# Minibinder substitutions against human C11orf68

The target was human UPF0696 protein C11orf68.

Target sequence: EDGFTAEHLAAEAMAADMDPWLVFDARTTPATELDAWLAKYPPSQVTRYGDPGSPNSEPVGWIAVYGQGYSPNSGDVQGLQAAWEALQTSGRPITPGTLRQLAITHHVLSGKWLMHLAPGFKLDHAWAGIARAVVEGQLQVAKVSPRAKEGGRQVICVYTDDFTDRLGVLEADSAIRAAGIKCLLTYKPDVYTYLGIYRANRWHLCPTLYESRFQLGGSARGSRVLDRANNVELT

Starting binder sequence: GSRELRKEVRELILKAWLLVFKAVELFDKGDVSEAIQVLREAADLFQEAAKLAQKAGDPELAIRALEMAAWVLEYIARLLEKQGKPDEAKQAKERAEQIKEKE

Here is the predicted structure of the unmutated complex.
Amino acid sequence: EDGFTAEHLAAEAMAADMDPWLVFDARTTPATELDAWLAKYPPSQVTRYGDPGSPNSEPVGWIAVYGQGYSPNSGDVQGLQAAWEALQTSGRPITPGTLRQLAITHHVLSGKWLMHLAPGFKLDHAWAGIARAVVEGQLQVAKVSPRAKEGGRQVICVYTDDFTDRLGVLEADSAIRAAGIKCLLTYKPDVYTYLGIYRANRWHLCPTLYESRFQLGGSARGSRVLDRANNVELT
Amino acid sequence: GSRELRKEVRELILKAWLLVFKAVELFDKGDVSEAIQVLREAADLFQEAAKLAQKAGDPELAIRALEMAAWVLEYIARLLEKQGKPDEAKQAKERAEQIKEKE
């Protein structure tokens, strides 16, 4: 086993959540200021801990863009976690349908498309494209990790508000592709994150619900989307 | 200085989160007593991180670290109730409430 497990990456994300974020909030900031903000804070140069020579002097957990329609999630995460713990000891079968129902019951329906890119021009260009799509209203919320270590990959998360709304999730994939993104995308409902369910788990649950692959000349918006839970191609 | 102290705070917080995820794994395997032991260490690290964050002039991080310590203690309490240890669960809940009242 290497020293970087899914649990380690999740712990890093949780710790980053606790630090300040650099936010462009379209609800309070004119769209005309976006390009200057992107130039000031390219994710390949913003450092996790405020290294000398970086644009930030203080730690930054995440860089984020909120769209005009962004509304903070008010789901019952604590109730979700308690219900999950009770279910694990109940002897009842645990299936993907179990997790879906828990998420619906507790209103923890958000999820995110993820892409992993190395620091540099491709990352900064992809982020700028996503940020513009959010400000223009094609996407609602996105965040990108700052640079934490030399050569390590960074993640862009593009949120959707309801993973059970397949059409909405696929529309977000199309908007990402329209921004020129050609890399592999994976979709993970937030419910799996809050319950600490990663790829190796005893219930054989698949935390990656969808996988999107760029395909020139394929589907209408240039991607092929696989439903990983049911192993069915949707496009 | 203050920069090194703020970096040390983040190292404690990361270590605390690693322990939380280890505890989730232990609980999933049925090792509940071990999960509780690991969670107690995580709660202690979050509280230590909060004290250090205050010393470093970062009261916002101190508040968040205390919130996480309280959350961990509530998690411990739920696990202790499952083990039939309601007195220990009550103690963990009381510690969590004391932390919340000071935020």
């Amino acid at each position: 086993e290497d020293g970087f497990t899914a649990e380690h990456l999740a712990a890093e994300a949780m710790a980053a959540d606790m630090d300040p974020w650099l936010v462009f909030d379209a609800r309070t900031t004119p769209a005309t200021e976006l390009d200057a903000w992107l130039a000031k804070y390219p994710p390949s140069q913003v450092t996790r801990y405020g290294d000398p020579g970086s644009p930030n002097s203080e730690p930054v957990g995440w860089i984020a863009v909120y769209g005009q329609g962004y509304s903070p999630n008010s789901g019952d995460v604590q109730g979700l976690q308690a219900a999950w713990e009770a279910l694990q000891t109940s002897g009842r079968p645990i299936t993907p349908g179990t997790l879906r129902q828990l998420a619906i019951t507790h209103h923890v329906l958000s999820g995110k498309w993820l892409m992993h890119l190395a620091p540099g021009f491709k990352l900064d260009h992809a982020w700028a494209g996503i940020a513009r799509a959010v400000v223009e209203g094609q996407l609602q919320v996105a965040k990108v990790s700052p640079r934490a270590k030399e050569g390590g990959r960074q993640v862009i998360c593009v949120y959707t508000d309801d993973f059970t709304d397949r059409l909405g999730v696929l529309e977000a994939d199309s908007a990402i592709r329209a921004a020129g993104i050609k890399c592999l995308l994976t979709y993970k409902p937030d419910v799996y994150t809050y319950l600490g369910i990663y790829r190796a788990n005893r219930w054989h649950l698949c935390p990656t619900l969808y996988e999107s692959r760029f395909q020139l000349g394929g589907s209408a918006r240039g991607s092929r989307v696989l439903d990983r839970a049911n192993n069915v191609e949707l496009t | 200085g203050s920069r090194e102290l703020r970096k040390e705070v983040r190292e404690l917080i990361l270590k605390a989160w690693l322990l939380v995820f280890k505890a989730v794994e232990l609980f999933d395997k049925g090792d509940v007593s071990e999960a509780i032991q690991v969670l107690r260490e995580a709660a202690d690290l979050f509280q230590e991180a909060a004290k250090l964050a205050q010393k470093a002039g970062d009261p916002e991080l101190a508040i968040r670290a205390l919130e996480m310590a309280a959350w961990v203690l509530e998690y411990i309490a739920r696990l202790l109730e499952k083990q039939g240890k309601p007195d220990e669960a009550k103690q963990a809940k009381e510690r969590a409430e004391q932390i919340k009242e000071k935020e």

All structures here were predicted, and the binding outcomes were computed from them rather than measured.

1. The first candidate changed binder Arg6 to Asn, Ile13 to Leu, Phe21 to Arg and Arg64 to Met. Arg6 had grazed target Glu58, Ile13 and Arg64 had touched target Met18, and Phe21 had lain against target Glu7, Ala10, Ala11, Met14 and Tyr198. Predicted affinity was far lower, so the starting sequence remained the working design. The binder took a different pose, with Arg21 near target Gln45, and Leu13 and Met64 on target Phe121. A charge probably suited Phe21's largely nonpolar site poorly, though no substitution was isolated.

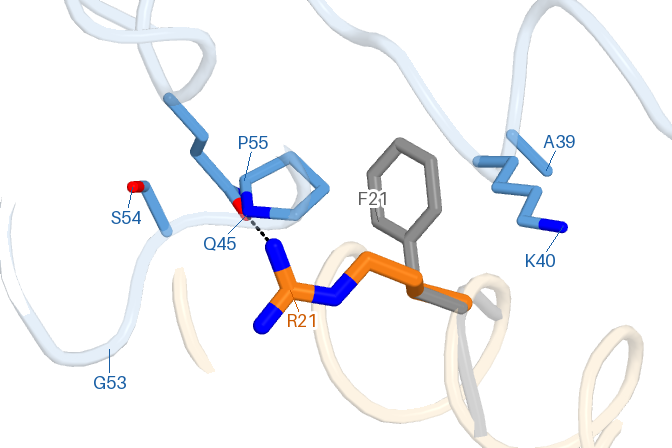
Phe21 to Arg, with the old binder laid onto the new pose, showing the old side chain in gray, the new in orange and target residues including Ala39, Lys40, Gln45 and Pro55 in blue. Each close-up shows one of several predicted models, with close polar atoms joined by dashes; the description keeps to bonds found in a majority of the models.

2. This candidate changed Trp17 to Tyr, Leu18 to Tyr, Phe21 to Leu and Glu74 to Asn. The first three had covered the target helix from Glu7 to Met18, while Glu74 had brushed target Gln78. The set was predicted to be severely damaging and was dropped. The binder could not be placed reliably, so its new contacts were unknown. Reshaping three neighboring hydrophobic residues may have spoiled the fit.

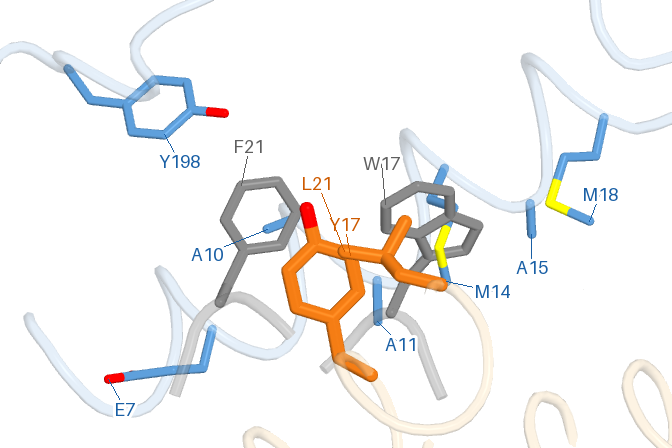
Trp17 to Tyr and Phe21 to Leu, with target residues including Ala11, Met14, Met18 and Tyr198.

3. Next came Arg3 to Tyr, Lys7 to Arg, Phe27 to Ala and Lys82 to Arg. Arg3 had hydrogen-bonded to the target's Gly50 backbone, Lys7 had lacked a steady partner, and Phe27 and Lys82 had touched target Glu85. Predicted affinity was higher, and this became the working design. Tyr3 lay along target Tyr49 to Pro52 and hydrogen-bonded to Asp51, while Arg7 reached target Tyr49. Arg82 touched target Ala86 and bonded to the Glu85 backbone; Ala27 made no lasting contact. Broader coverage of the loop may have contributed.

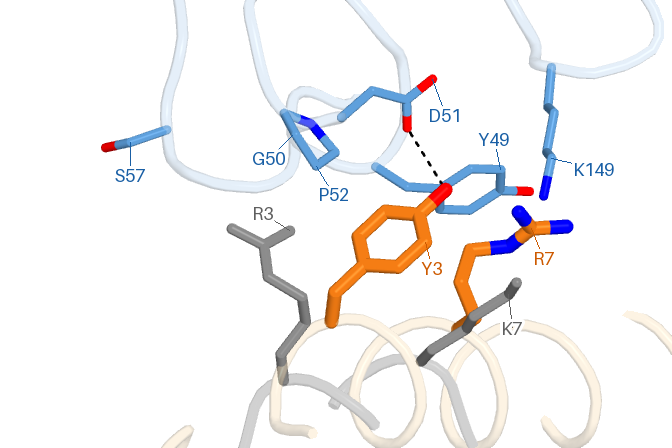
Arg3 to Tyr and Lys7 to Arg, with target residues including Tyr49, Gly50, Asp51 and Pro52.

4. Tyr3 to Arg was paired with Asp28 to Asn. Tyr3 had covered the target's Tyr49 loop, and Asp28 had met target Arg202 and Trp203. The pair was predicted to impair binding and was not kept. Asn28 added hydrogen bonds to target Trp84 and Gln88, but Arg3 found no steady partner and binder Arg7 left target Tyr49. Losses at the loop probably outweighed any benefit from the new bonds.

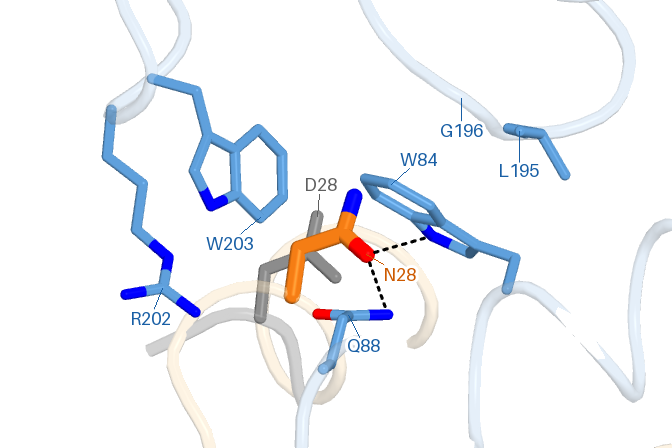
Asp28 to Asn, with target residues including Trp84, Gln88, Arg202 and Trp203.

5. The substitutions were Arg6 to Lys, Val24 to Tyr and Arg64 to Lys. Arg6 and Arg64 had hydrogen-bonded to the target backbone at Tyr49 and Met18, respectively, and Val24 had grazed target Leu195. Predicted affinity was about the same, and the working design stood. Tyr24 reached target Gly196 and Lys64 preserved its backbone bond, but Lys6 did not, and binder Tyr3 lost several loop contacts. Gains and losses may have cancelled.

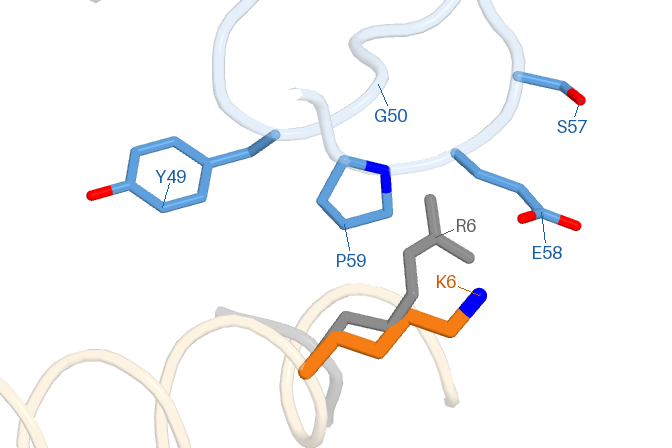
Arg6 to Lys, with target residues including Tyr49, Glu58 and Pro59.

6. Arg78 to Asn replaced a residue that had formed a salt bridge with target Glu85. It was predicted to be tolerated, without gain, and was not adopted. Asn78 had no steady partner, while binder Trp71 and Glu74 gained hydrogen bonds to target Gln81 and Gln78. The bridge was apparently dispensable or compensated for.

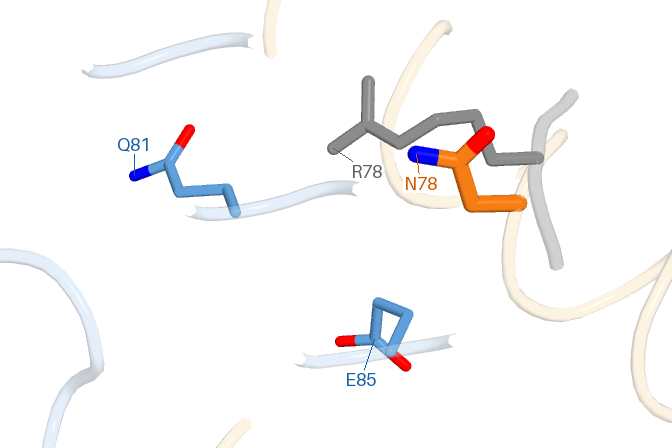
Arg78 to Asn, with target Gln81 and Glu85.

7. This candidate combined Val24 to Met with Asp28 to Asn. Val24 had only just reached target Leu195, and Asp28 had contacted target Arg202 and Trp203. The pair was predicted to improve binding and entered the working design. Met24 rested against target Leu195 and Gly196, and Asn28 added hydrogen bonds to their backbones and to target Trp84 and Gln88. Methionine reaches farther than valine, and an amide can donate hydrogen bonds that a carboxylate cannot, so either or both may have helped.

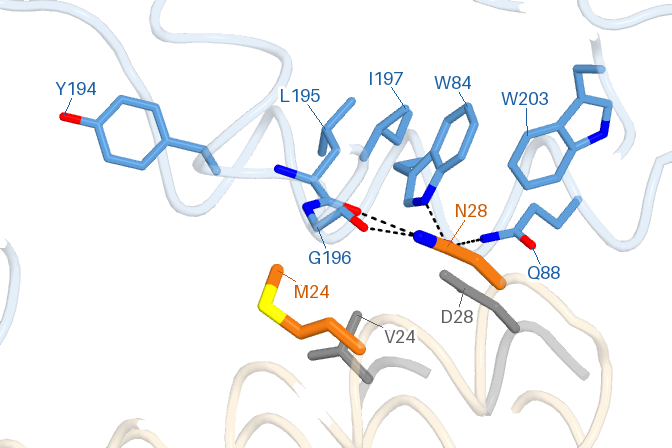
Asp28 to Asn and Val24 to Met, with target residues including Trp84, Gln88, Leu195 and Gly196.

8. Tyr3 to Lys, Leu18 to His and Glu25 to His came together. Tyr3 had bonded to target Asp51, Leu18 had touched target His8 and Ala11, and Glu25 had paired with target Arg199 while lying near the like-charged Glu7. Predicted binding hardly changed, and none was retained. Lys3 lost the loop, His18 hydrogen-bonded to target His8, and His25 shed both the salt bridge and the likely repulsion. These effects plausibly offset one another.

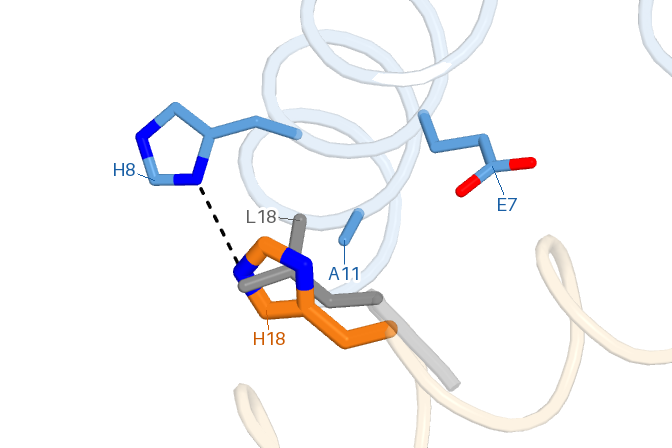
Leu18 to His, with target Glu7, His8 and Ala11.

9. The next pair was Leu61 to Met and Pro86 to Glu. Leu61 had touched target Met18, whereas Pro86 had made no lasting contact. With predicted affinity essentially level, the working design stayed. Met61 reached target Asp19 as well as Met18, and Glu86 found no partner. The loss of binder Glu25's bridge to target Arg199 may have balanced the added contact.

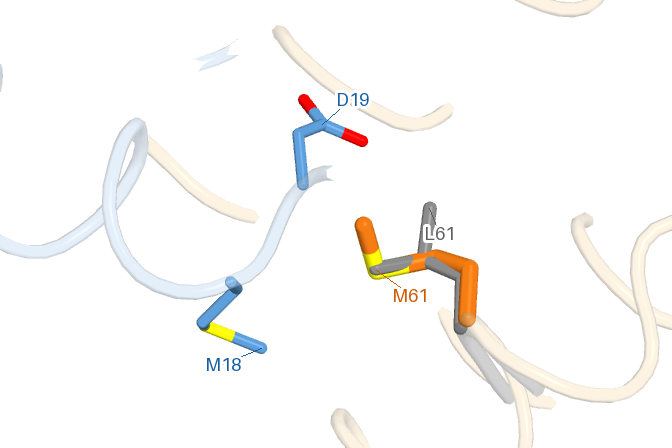
Leu61 to Met, with target Met18 and Asp19.

10. Trp71 to Met altered a residue that had only brushed target Gln81. The substitution was predicted to be neutral and was set aside. Met71 made no steady contact, suggesting that the large ring had contributed little at this edge of the interface.

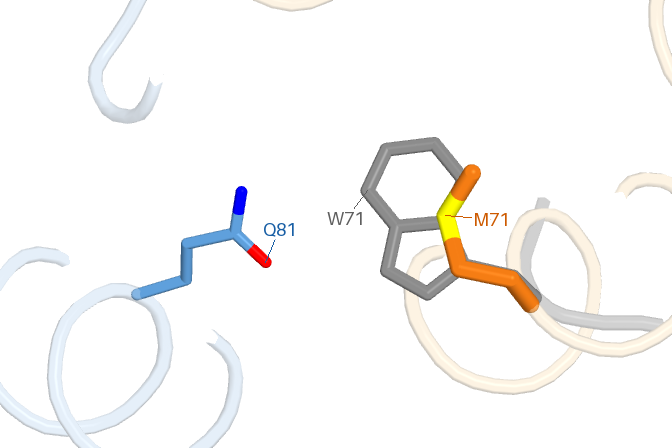
Trp71 to Met, with target Gln81.

11. Arg64 to Lys was combined with Trp71 to Met. Arg64 had leaned on target Met18 and bonded to its backbone, and Trp71 had skimmed target Gln81. Predicted affinity was similar, leaving the working design unchanged. Lys64 kept both interactions, while Met71 had none. Either long, basic hydrogen-bond donor seemed adequate at position 64.

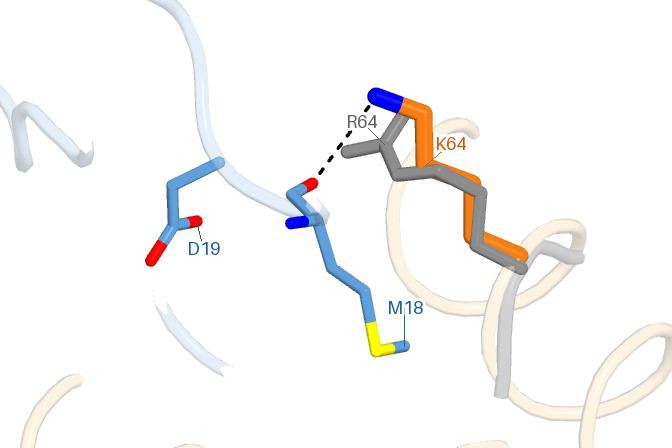
Arg64 to Lys, with target Met18 and Asp19.

12. This candidate carried Ala27 to Ser, Leu61 to Met and Trp71 to Met. Ala27 and Trp71 had grazed target Gln88 and Gln81, respectively, and Leu61 had touched target Met18. The set was predicted to be slightly advantageous and became the working design. Ser27 still only grazed its partner, Met61 added target Asp19, and Met71 made no steady contact. Binder Arg78 also regained its bridge to target Glu85. The contacts did not clearly explain the small gain, since Met61 and Met71 had each appeared in neutral candidates.

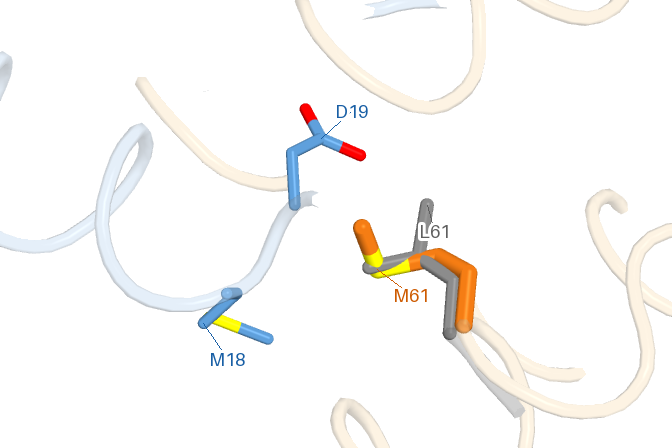
Leu61 to Met, with target Met18 and Asp19.

13. Phe21 to Lys replaced a ring that had sat against target Glu7, Ala10, Ala11, Met14 and Thr193. This was predicted to impair binding severely, and Phe21 was retained. The pose changed, with Lys21 forming a salt bridge to target Asp17 and touching Tyr194. As with arginine earlier, a flexible, charged side chain was probably a poor replacement for a ring on this mostly nonpolar patch.

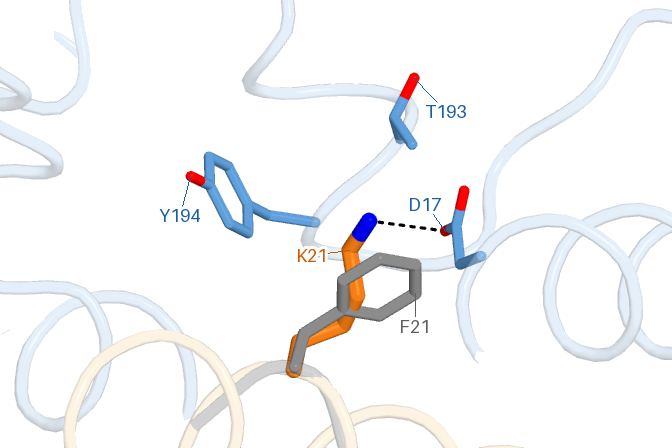
Phe21 to Lys, with the old binder laid onto the new pose and target Asp17, Thr193 and Tyr194 drawn.

14. Trp17 to Val changed a residue that had spanned target Ala11, Met14, Ala15 and Met18. Predicted affinity was far lower, and the working design kept Trp17. Val17 reached only target Ala11 and Met14, and binder Tyr3 and Phe21 lost contacts too. Valine, although hydrophobic, was probably too small to cover this surface.

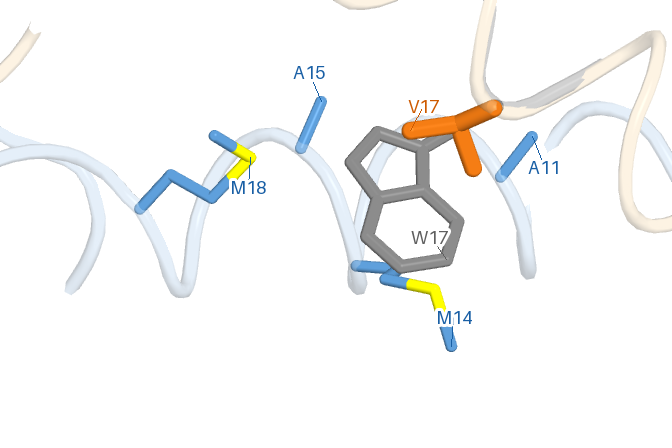
Trp17 to Val, with target Ala11, Met14, Ala15 and Met18.

Candidate 12 was the best overall, with a confidently modelled interface and far higher predicted affinity than the start. It carried Arg3 to Tyr, Lys7 to Arg, Val24 to Met, Phe27 to Ser, Asp28 to Asn, Leu61 to Met, Trp71 to Met and Lys82 to Arg.

Final binder sequence: GSYELRREVRELILKAWLLVFKAMELSNKGDVSEAIQVLREAADLFQEAAKLAQKAGDPEMAIRALEMAAMVLEYIARLLERQGKPDEAKQAKERAEQIKEKE

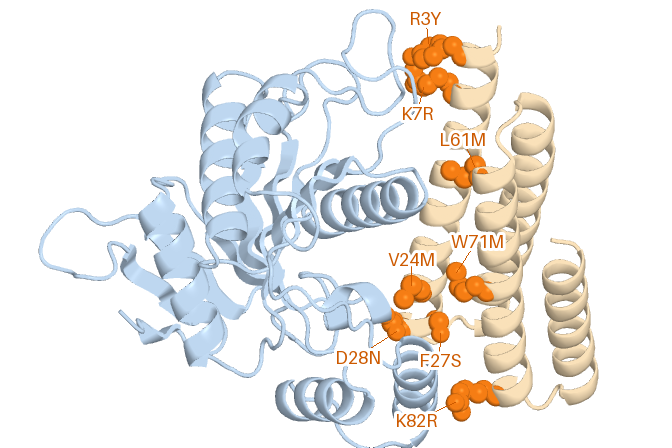
The final complex, with the target pale blue, the binder pale orange and side chains that differ from the start as orange spheres.

The predictions favored a binder whose first helix laid large aromatic residues, Trp17 and Phe21, against the alanines and methionines between target Ala10 and Met18. On the weaker evidence of combined substitutions, they also favored Tyr3 and Arg7 at the target's Tyr49 loop, a flexible nonpolar Met24 against target Leu195 and Gly196, and an amide at position 28 bonding to target Trp84 and Gln88. The binder's third helix was more permissive, accepting leucine or methionine at 61, arginine or lysine at 64, and loss of the ring at 71 or the salt bridge at 78. The clearest things to avoid were a positive charge at position 21 and a small side chain such as valine at position 17.